A minibinder on the terminal strand of HypA

The surface covered by this binder consisted mainly of the C-terminal strand of the hydrogenase maturation factor HypA, together with a neighboring strand and one side of a helix. The target came from the bacterial candidate phyla, and the minibinder was 82 residues long. All structures and binding effects described here came from computational prediction, and none was measured in a laboratory.

Target sequence: MHEYGVTKSLVELCNKEADKNDIKKVVKVYLKVGKFTGFSPDSIQFYFEHLKVDTKCSTAEIVFEEIPIKIKCNGCSKQHVIDEPILLCPNCGSDEIELLSGREFYVASIEGE

Starting binder sequence: QPRIRARLFLAGLGEPPLVVTIRGEIDENEQFDVDAPLDISFQAPDGDLSSPEAVAGFEEILRNIPDPRLRRRIREEFLRRQ

Computed backbone of the complex, before any changes:
């Protein structure tokens, strides 16, 4: 399952950075998730609750920010926000699409004590 | 008694090219009080804050900080340490 692997990397990063910065307890993890990734916040949350045990994240919560899929059509030069990861222009049907946002998956910040 | 928080801003997942750490007092809205003392520090590979990767990470991190006064304090400190 691909959400498990990215969530494991997330916990490892947060725990490592907390150690390096003398943070004793991570309180919040601010995670940006692009809708084009197909990652489910519910699945990430599920794995996070398991993987955070015995780490500095053990009592932390994730704050999710979902980043919309934004495209630019090189056929008609219009930009669109789309709900599904289908890279076709909703205006002209061209497949010459530049993905402007939606692939994000990263920890923007962690907050701790 | 003031509430003290640390907040780390990271660029990317894995080995981040830059980490910005802010320690300071938070207000009742859990936002940093920019009028109180803030301890701002930076971590980059080999301590190189001038690398293209660190500079790109810095700009990405600032985009995640909506408070313009806090952004200015962080930018001033980053430039001083380059």
């Amino acid at each position: 399952m691909h959400e498990y692997g990215v969530t494991k990397s997330l916990v490892e990063l947060c725990n490592k950075e907390a150690d390096k910065n003398d943070i004793k307890k991570v309180v919040k993890v601010y995670l940006k998730v692009g809708k084009f990734t197909g990652f489910s916040p519910d699945s990430i949350q599920f794995y996070f609750e398991h993987l955070k045990v015995d780490t500095k994240c053990s009592t932390a919560e994730i704050v999710f920010e979902e980043i919309p899929i934004k495209i630019k059509c090189n056929g008609c030069s219009k930009q669109h926000v789309i709900d599904e990861p289908i890279l076709l222009c909703p205006n002209c049907g061209s497949d010459e699409i530049e993905l402007l946002s939606g692939r994000e998956f990263y920890v923007a910040s962690i907050e701790g004590e | 008694q003031p509430r003290i928080r640390a907040r780390l801003f990271l660029a990317g997942l894995g080995e981040p090219p830059l980490v910005v750490t802010i320690r300071g007092e938070i207000d009742e809205n859990e936002q940093f009080d920019v009028d109180a003392p803030l301890d701002i520090s930076f971590q980059a590979p080999d301590g190189d804050l001038s690398s293209p990767e660190a500079v790109a990470g810095f700009e990405e991190i600032l985009r995640n900080i909506p408070d313009p006064r806090l952004r200015r304090r962080i930018r001033e400190e980053f430039l001083r340490r380059q």

In the starting model, the binder's first strand ran alongside the target's last, with binder Ala6, Leu8 and Leu10 forming backbone hydrogen bonds to target Gly112, Ile110 and Ala108. Each variant was compared with the reference, the best design up to that point.

The L8V variant's affinity was estimated to be higher than that of the starting design. Leucine had rested against target Glu17, Asn21 and Ile23, whereas valine met Asn21 and Ile110 and kept the backbone bond. Binder Pro16 lost its contact with target Leu13. Valine's branched side chain favors strands, which may have steadied the pairing. This variant became the reference.

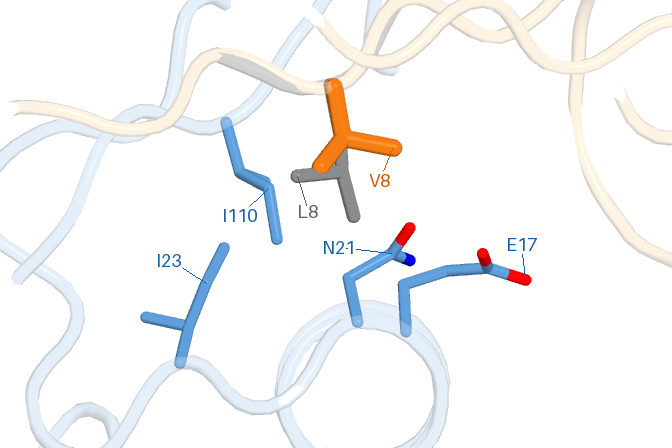
L8V, with the old side chain in gray, the new one in orange, and target Glu17, Asn21, Ile23 and Ile110 in blue. Each close-up shows one of several predicted models, with close polar atoms joined by dashes; the text goes by what most predictions agree on, which may be fewer bonds.

Predicted affinity for R5K+R7Y fell sharply. On the binder's first strand, Arg5 had formed salt bridges with target Glu111 and Glu113, while Arg7 had lain against target Tyr30, Ser109 and Glu111 and hydrogen-bonded to the serine. The variant could not be placed reliably on the target, and the comparison did not separate the two mutations.

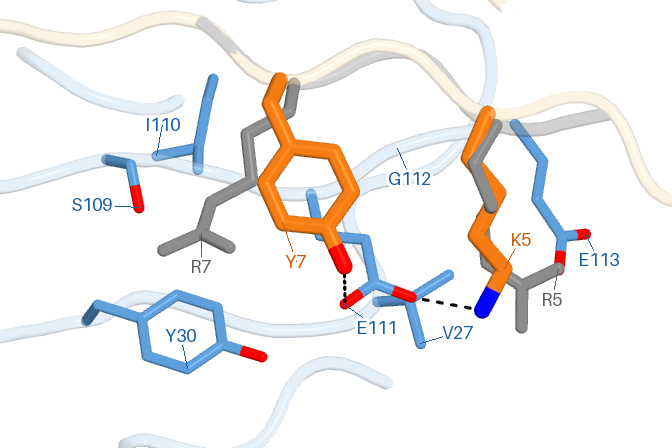
R5K+R7Y, with target residues including Tyr30, Ser109, Glu111 and Glu113.

Carrying R5Y, the binder was expected to attach less firmly. Tyrosine touched target Glu111, Gly112 and Glu113, but offered a hydrogen bond to Glu111 in place of the salt bridges. A neutral ring probably suited this acidic patch less well, even though binder Arg3 and Arg7 took up pairing with the glutamates.

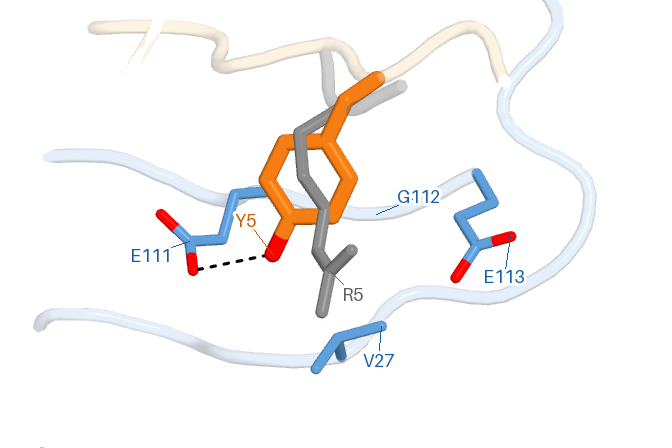
R5Y, with target Val27, Glu111, Gly112 and Glu113.

After I4A+R7W, computed affinity was reduced. Binder position 4, in the first strand, only grazed the target's end with either residue. Tryptophan preserved the contacts of binder Arg7, including the hydrogen bond to target Ser109. The lost charge or the smaller residue at position 4 might have mattered, but the contacts did not settle it.

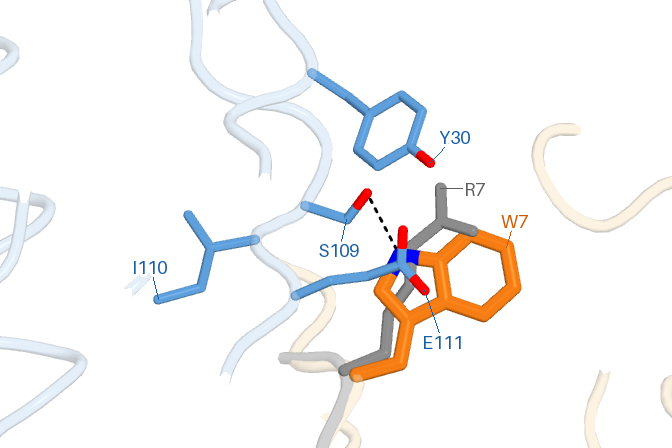
R7W, with target Tyr30, Ser109, Ile110 and Glu111.

The F9T variant's affinity was estimated to be far below that of the reference. Both residues touched target Ser109 from the pairing strand. Nearby, however, binder Arg7 lost its contact with target Tyr30 and its hydrogen bond to Ser109, while gaining a salt bridge to Glu111. The aromatic ring may have helped to position that arginine.

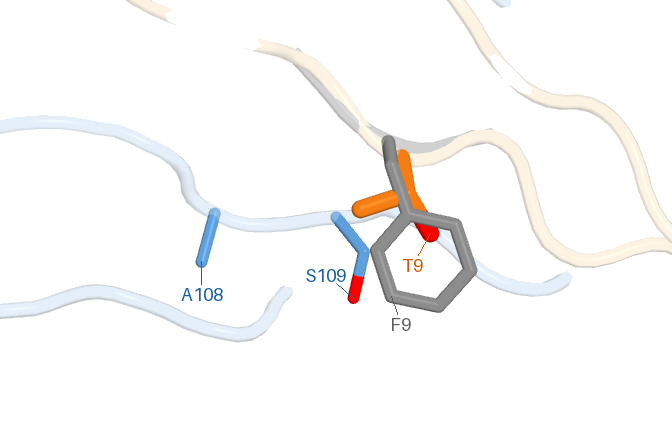
F9T, with target Ala108 and Ser109.

Predicted affinity for Q43H stayed about the same. The glutamine, on the binder's third strand, had only brushed target Lys20, and histidine made no lasting contact, so there was apparently little to lose. The reference was retained.

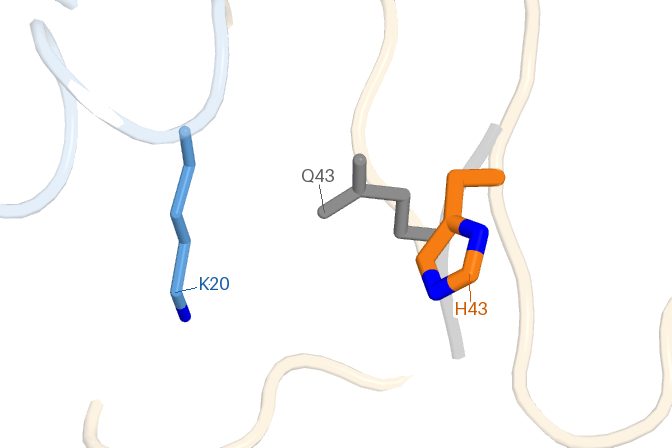
Q43H, with target Lys20.

With R7Y alone, the binder was expected to attach much less firmly. Tyrosine kept none of arginine's steady contacts with target Tyr30, Ser109 and Glu111, and binder Glu30 lost its salt bridge to target Lys28. This mutation could therefore have been enough to account for the R5K+R7Y result.

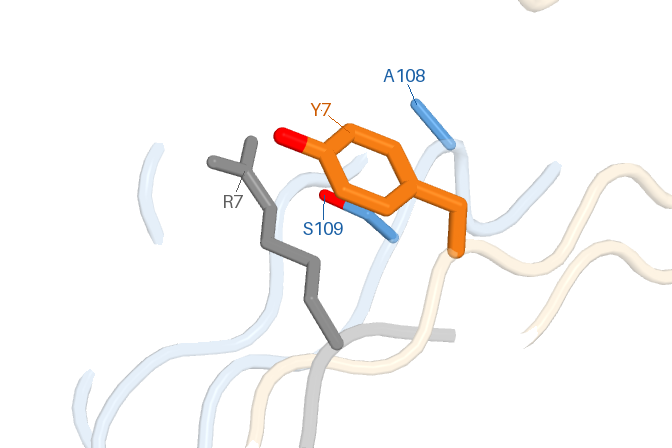
R7Y, with the old binder laid onto the new pose beside target Ala108 and Ser109.

Modelled affinity after L10K was reduced. Leucine had lain against target Glu17 and Val107. Lysine formed a salt bridge with Glu17 but gave up both the Val107 contact and the backbone bond to target Ala108. The ion pair seemed a poor exchange for nonpolar packing and strand pairing.

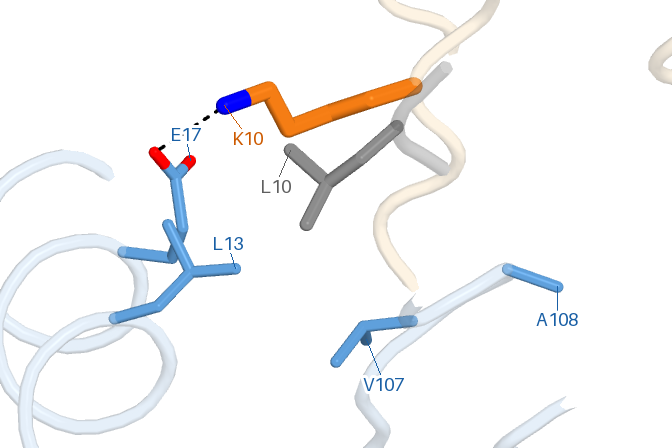
L10K, with target Leu13, Glu17, Val107 and Ala108.

The affinity of R7S+V8H was estimated to be far lower than that of the reference. No dependable arrangement of the complex emerged. Serine may have been too short to reach target Tyr30 and Glu111, or histidine too bulky and polar for the space beside target Ile110, but neither mutation was tested alone.

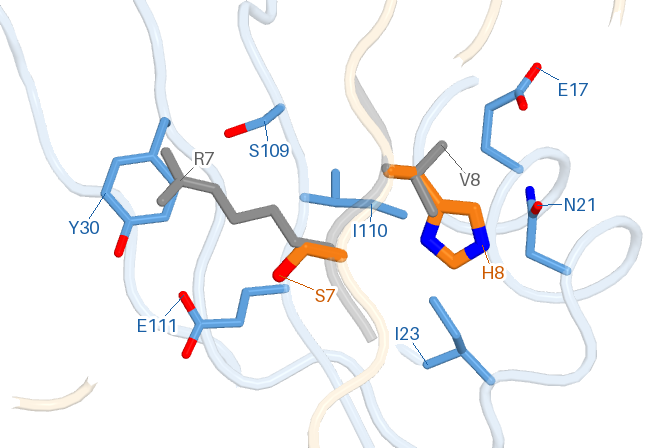
R7S+V8H laid onto the earlier design's pose, with target residues including Asn21, Tyr30, Ser109, Ile110 and Glu111.

Predicted affinity for F9Y held roughly level. Tyrosine touched target Ser109 as phenylalanine had, consistent with the six-membered ring being the useful feature. Binder Arg7 gained a salt bridge to target Glu111, and binder Arg23 a hydrogen bond to the backbone of target Asp22, without evident benefit. Phenylalanine was kept.

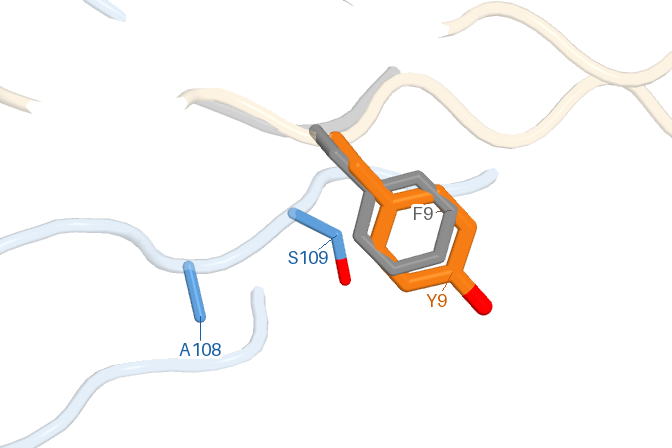
F9Y, with target Ala108 and Ser109.

Carrying E30D, the binder was expected to attach about as firmly as before. The shorter loop residue preserved the salt bridge to target Lys28 and no longer sat close to the like charge of target Glu111. That repulsion had presumably cost little, and the mutation was not carried forward.

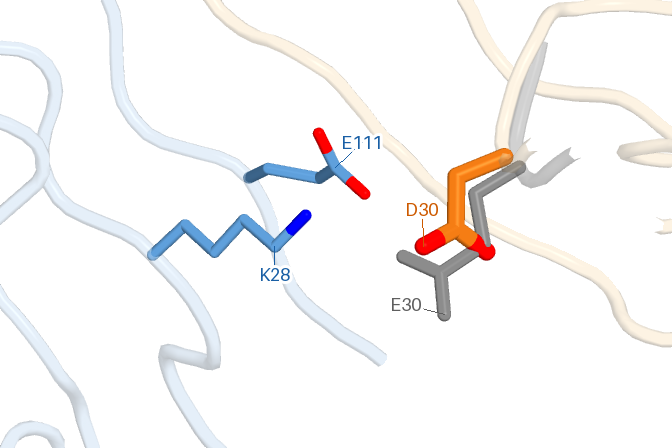
E30D, with target Lys28 and Glu111.

Computed affinity after Q43R was improved. Where glutamine had scarcely reached the target helix, arginine formed a salt bridge with its Glu17. The attraction appeared to outweigh the nearness of positively charged target Lys20. Q43R joined L8V in the reference.

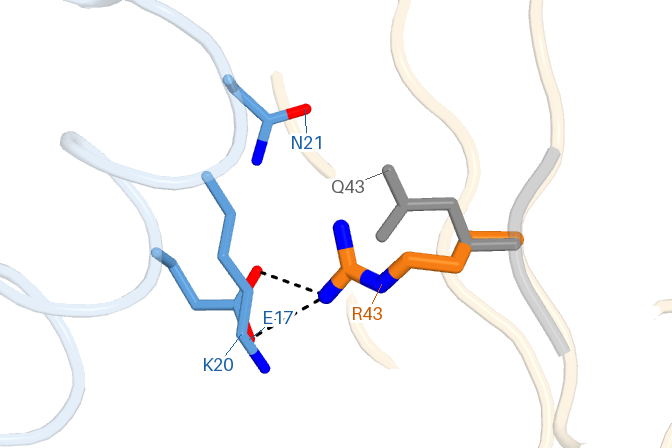
Q43R, with target Glu17, Lys20 and Asn21.

The A6L variant's affinity was estimated to be lower than that of the new reference. Leucine maintained alanine's contact with target Ile23 and the backbone bond to Gly112, but binder Arg23 lost its hydrogen bond to the backbone of target Asn21. The larger side chain may have crowded this corner of the interface.

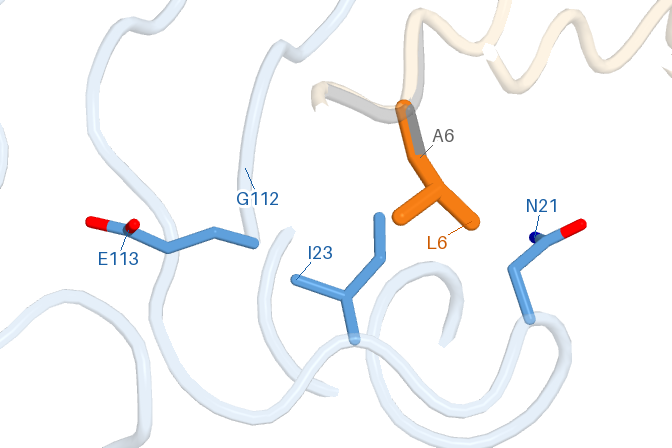
A6L, with target Asn21, Ile23, Gly112 and Glu113.

Predicted affinity for R7L dropped steeply. Leucine touched only target Glu111, leaving Tyr30 and Ser109. Binder Leu13 also parted from target Tyr106, although binder Leu10 gained a contact with target Leu13. A shorter side chain unable to donate a hydrogen bond seemed ill suited to spanning these target strands.

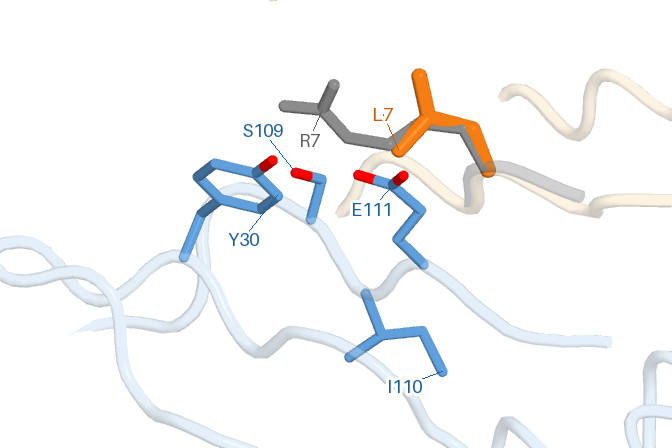
R7L, with target Tyr30, Ser109, Ile110 and Glu111.

With F9W+R43K, the binder was expected to hold far less firmly. Tryptophan still met target Ser109, while lysine merely skimmed target Lys20 and Asn21 and lacked the salt bridge to Glu17. A new hydrogen bond from binder Arg23 to the backbone of target Asp22 did not compensate. The missing bridge, the larger ring or both could have been responsible.

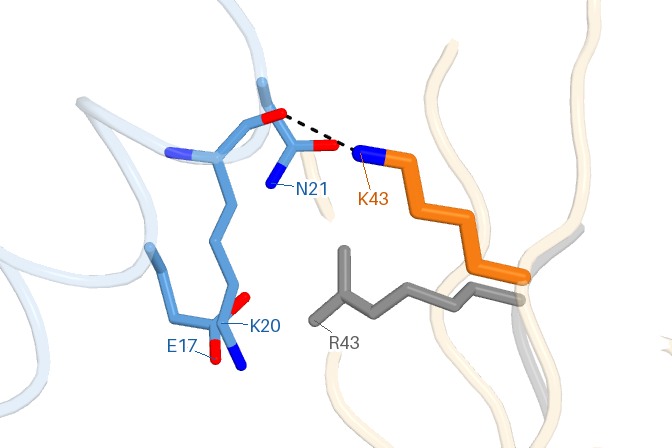
R43K, with target Glu17, Lys20 and Asn21.

After F9D, modelled affinity was greatly reduced. Aspartate remained against target Ser109, and binder Glu30 was no longer near target Glu111, but binder Arg7 lost target Tyr30, as it had with F9T. The repetition strengthened the inference that a ring at position 9 supported the arginine on the same face of the strand.

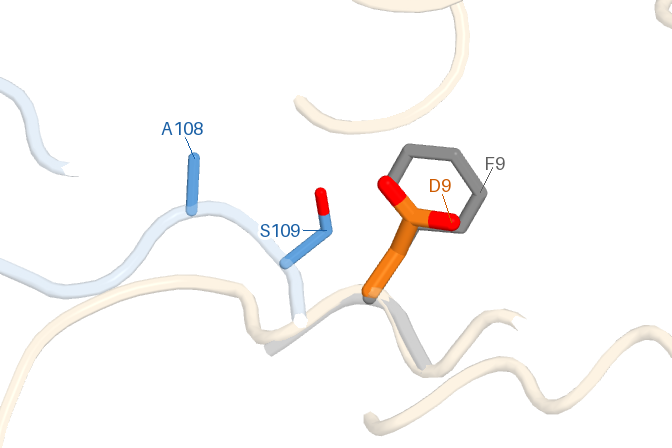
F9D, with target Ala108 and Ser109.

The affinity of A6T+F58L was estimated to exceed that of the reference. Threonine had the same partners as alanine, target Ile23 and Gly112, and position 58 in the binder's first helix made no persistent target contact before or after. The contacts thus left the gain unexplained. Threonine's preference for strands or altered packing within the binder might have contributed, and both mutations were carried forward.

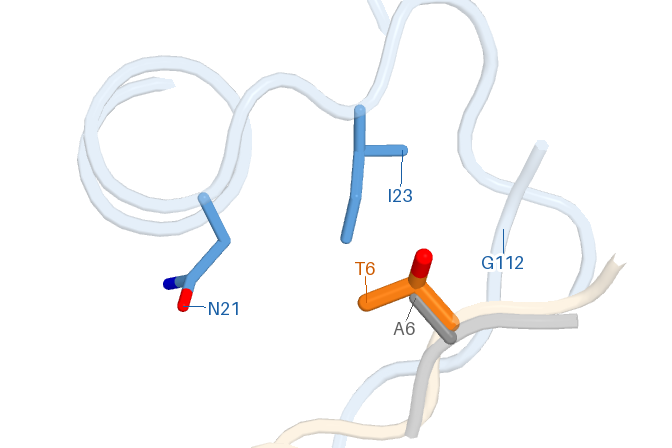
A6T, with target Asn21, Ile23 and Gly112.

Predicted affinity for L13P went up. This binder loop position leaned on target Tyr106 with either residue. Proline restricts the backbone and sits well against aromatic rings, so it may have steadied an existing contact. The mutation was kept.

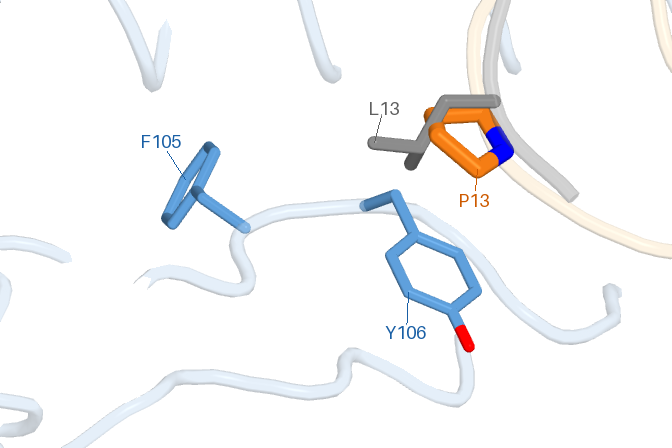
L13P, with target Phe105 and Tyr106.

The best design overall was A6T+L8V+L13P+Q43R+F58L. It ranked far above the start in predicted binding, and its interface was modelled with confidence.

Final binder sequence: QPRIRTRVFLAGPGEPPLVVTIRGEIDENEQFDVDAPLDISFRAPDGDLSSPEAVAGLEEILRNIPDPRLRRRIREEFLRRQ

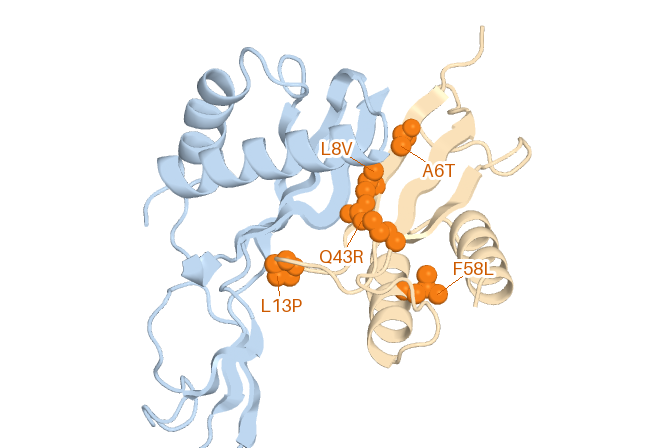
The whole final complex, with the target in pale blue, the binder in pale orange, and the side chains that differ from the start as orange spheres.

The predictions favored a binder strand paired with the target's terminal strand through positions 6, 8 and 10. Position 6 suited a small residue, either alanine or the threonine that arrived with F58L. Valine was preferred to leucine at position 8, and leucine to lysine at position 10. On the strand's other face, the models favored arginine at position 5 for the target's acidic end, arginine at position 7 across target Tyr30, Ser109 and Glu111, and phenylalanine or tyrosine at position 9. Around this core, they preferred arginine at position 43 opposite target Glu17 and proline at position 13 against target Tyr106, while either acidic residue served at position 30. The changes to avoid, by the same predictions, were above all replacing binder Arg7 or putting a small polar residue at position 9, followed by a neutral ring at position 5, a bulky residue at position 6 or a positive charge at position 10.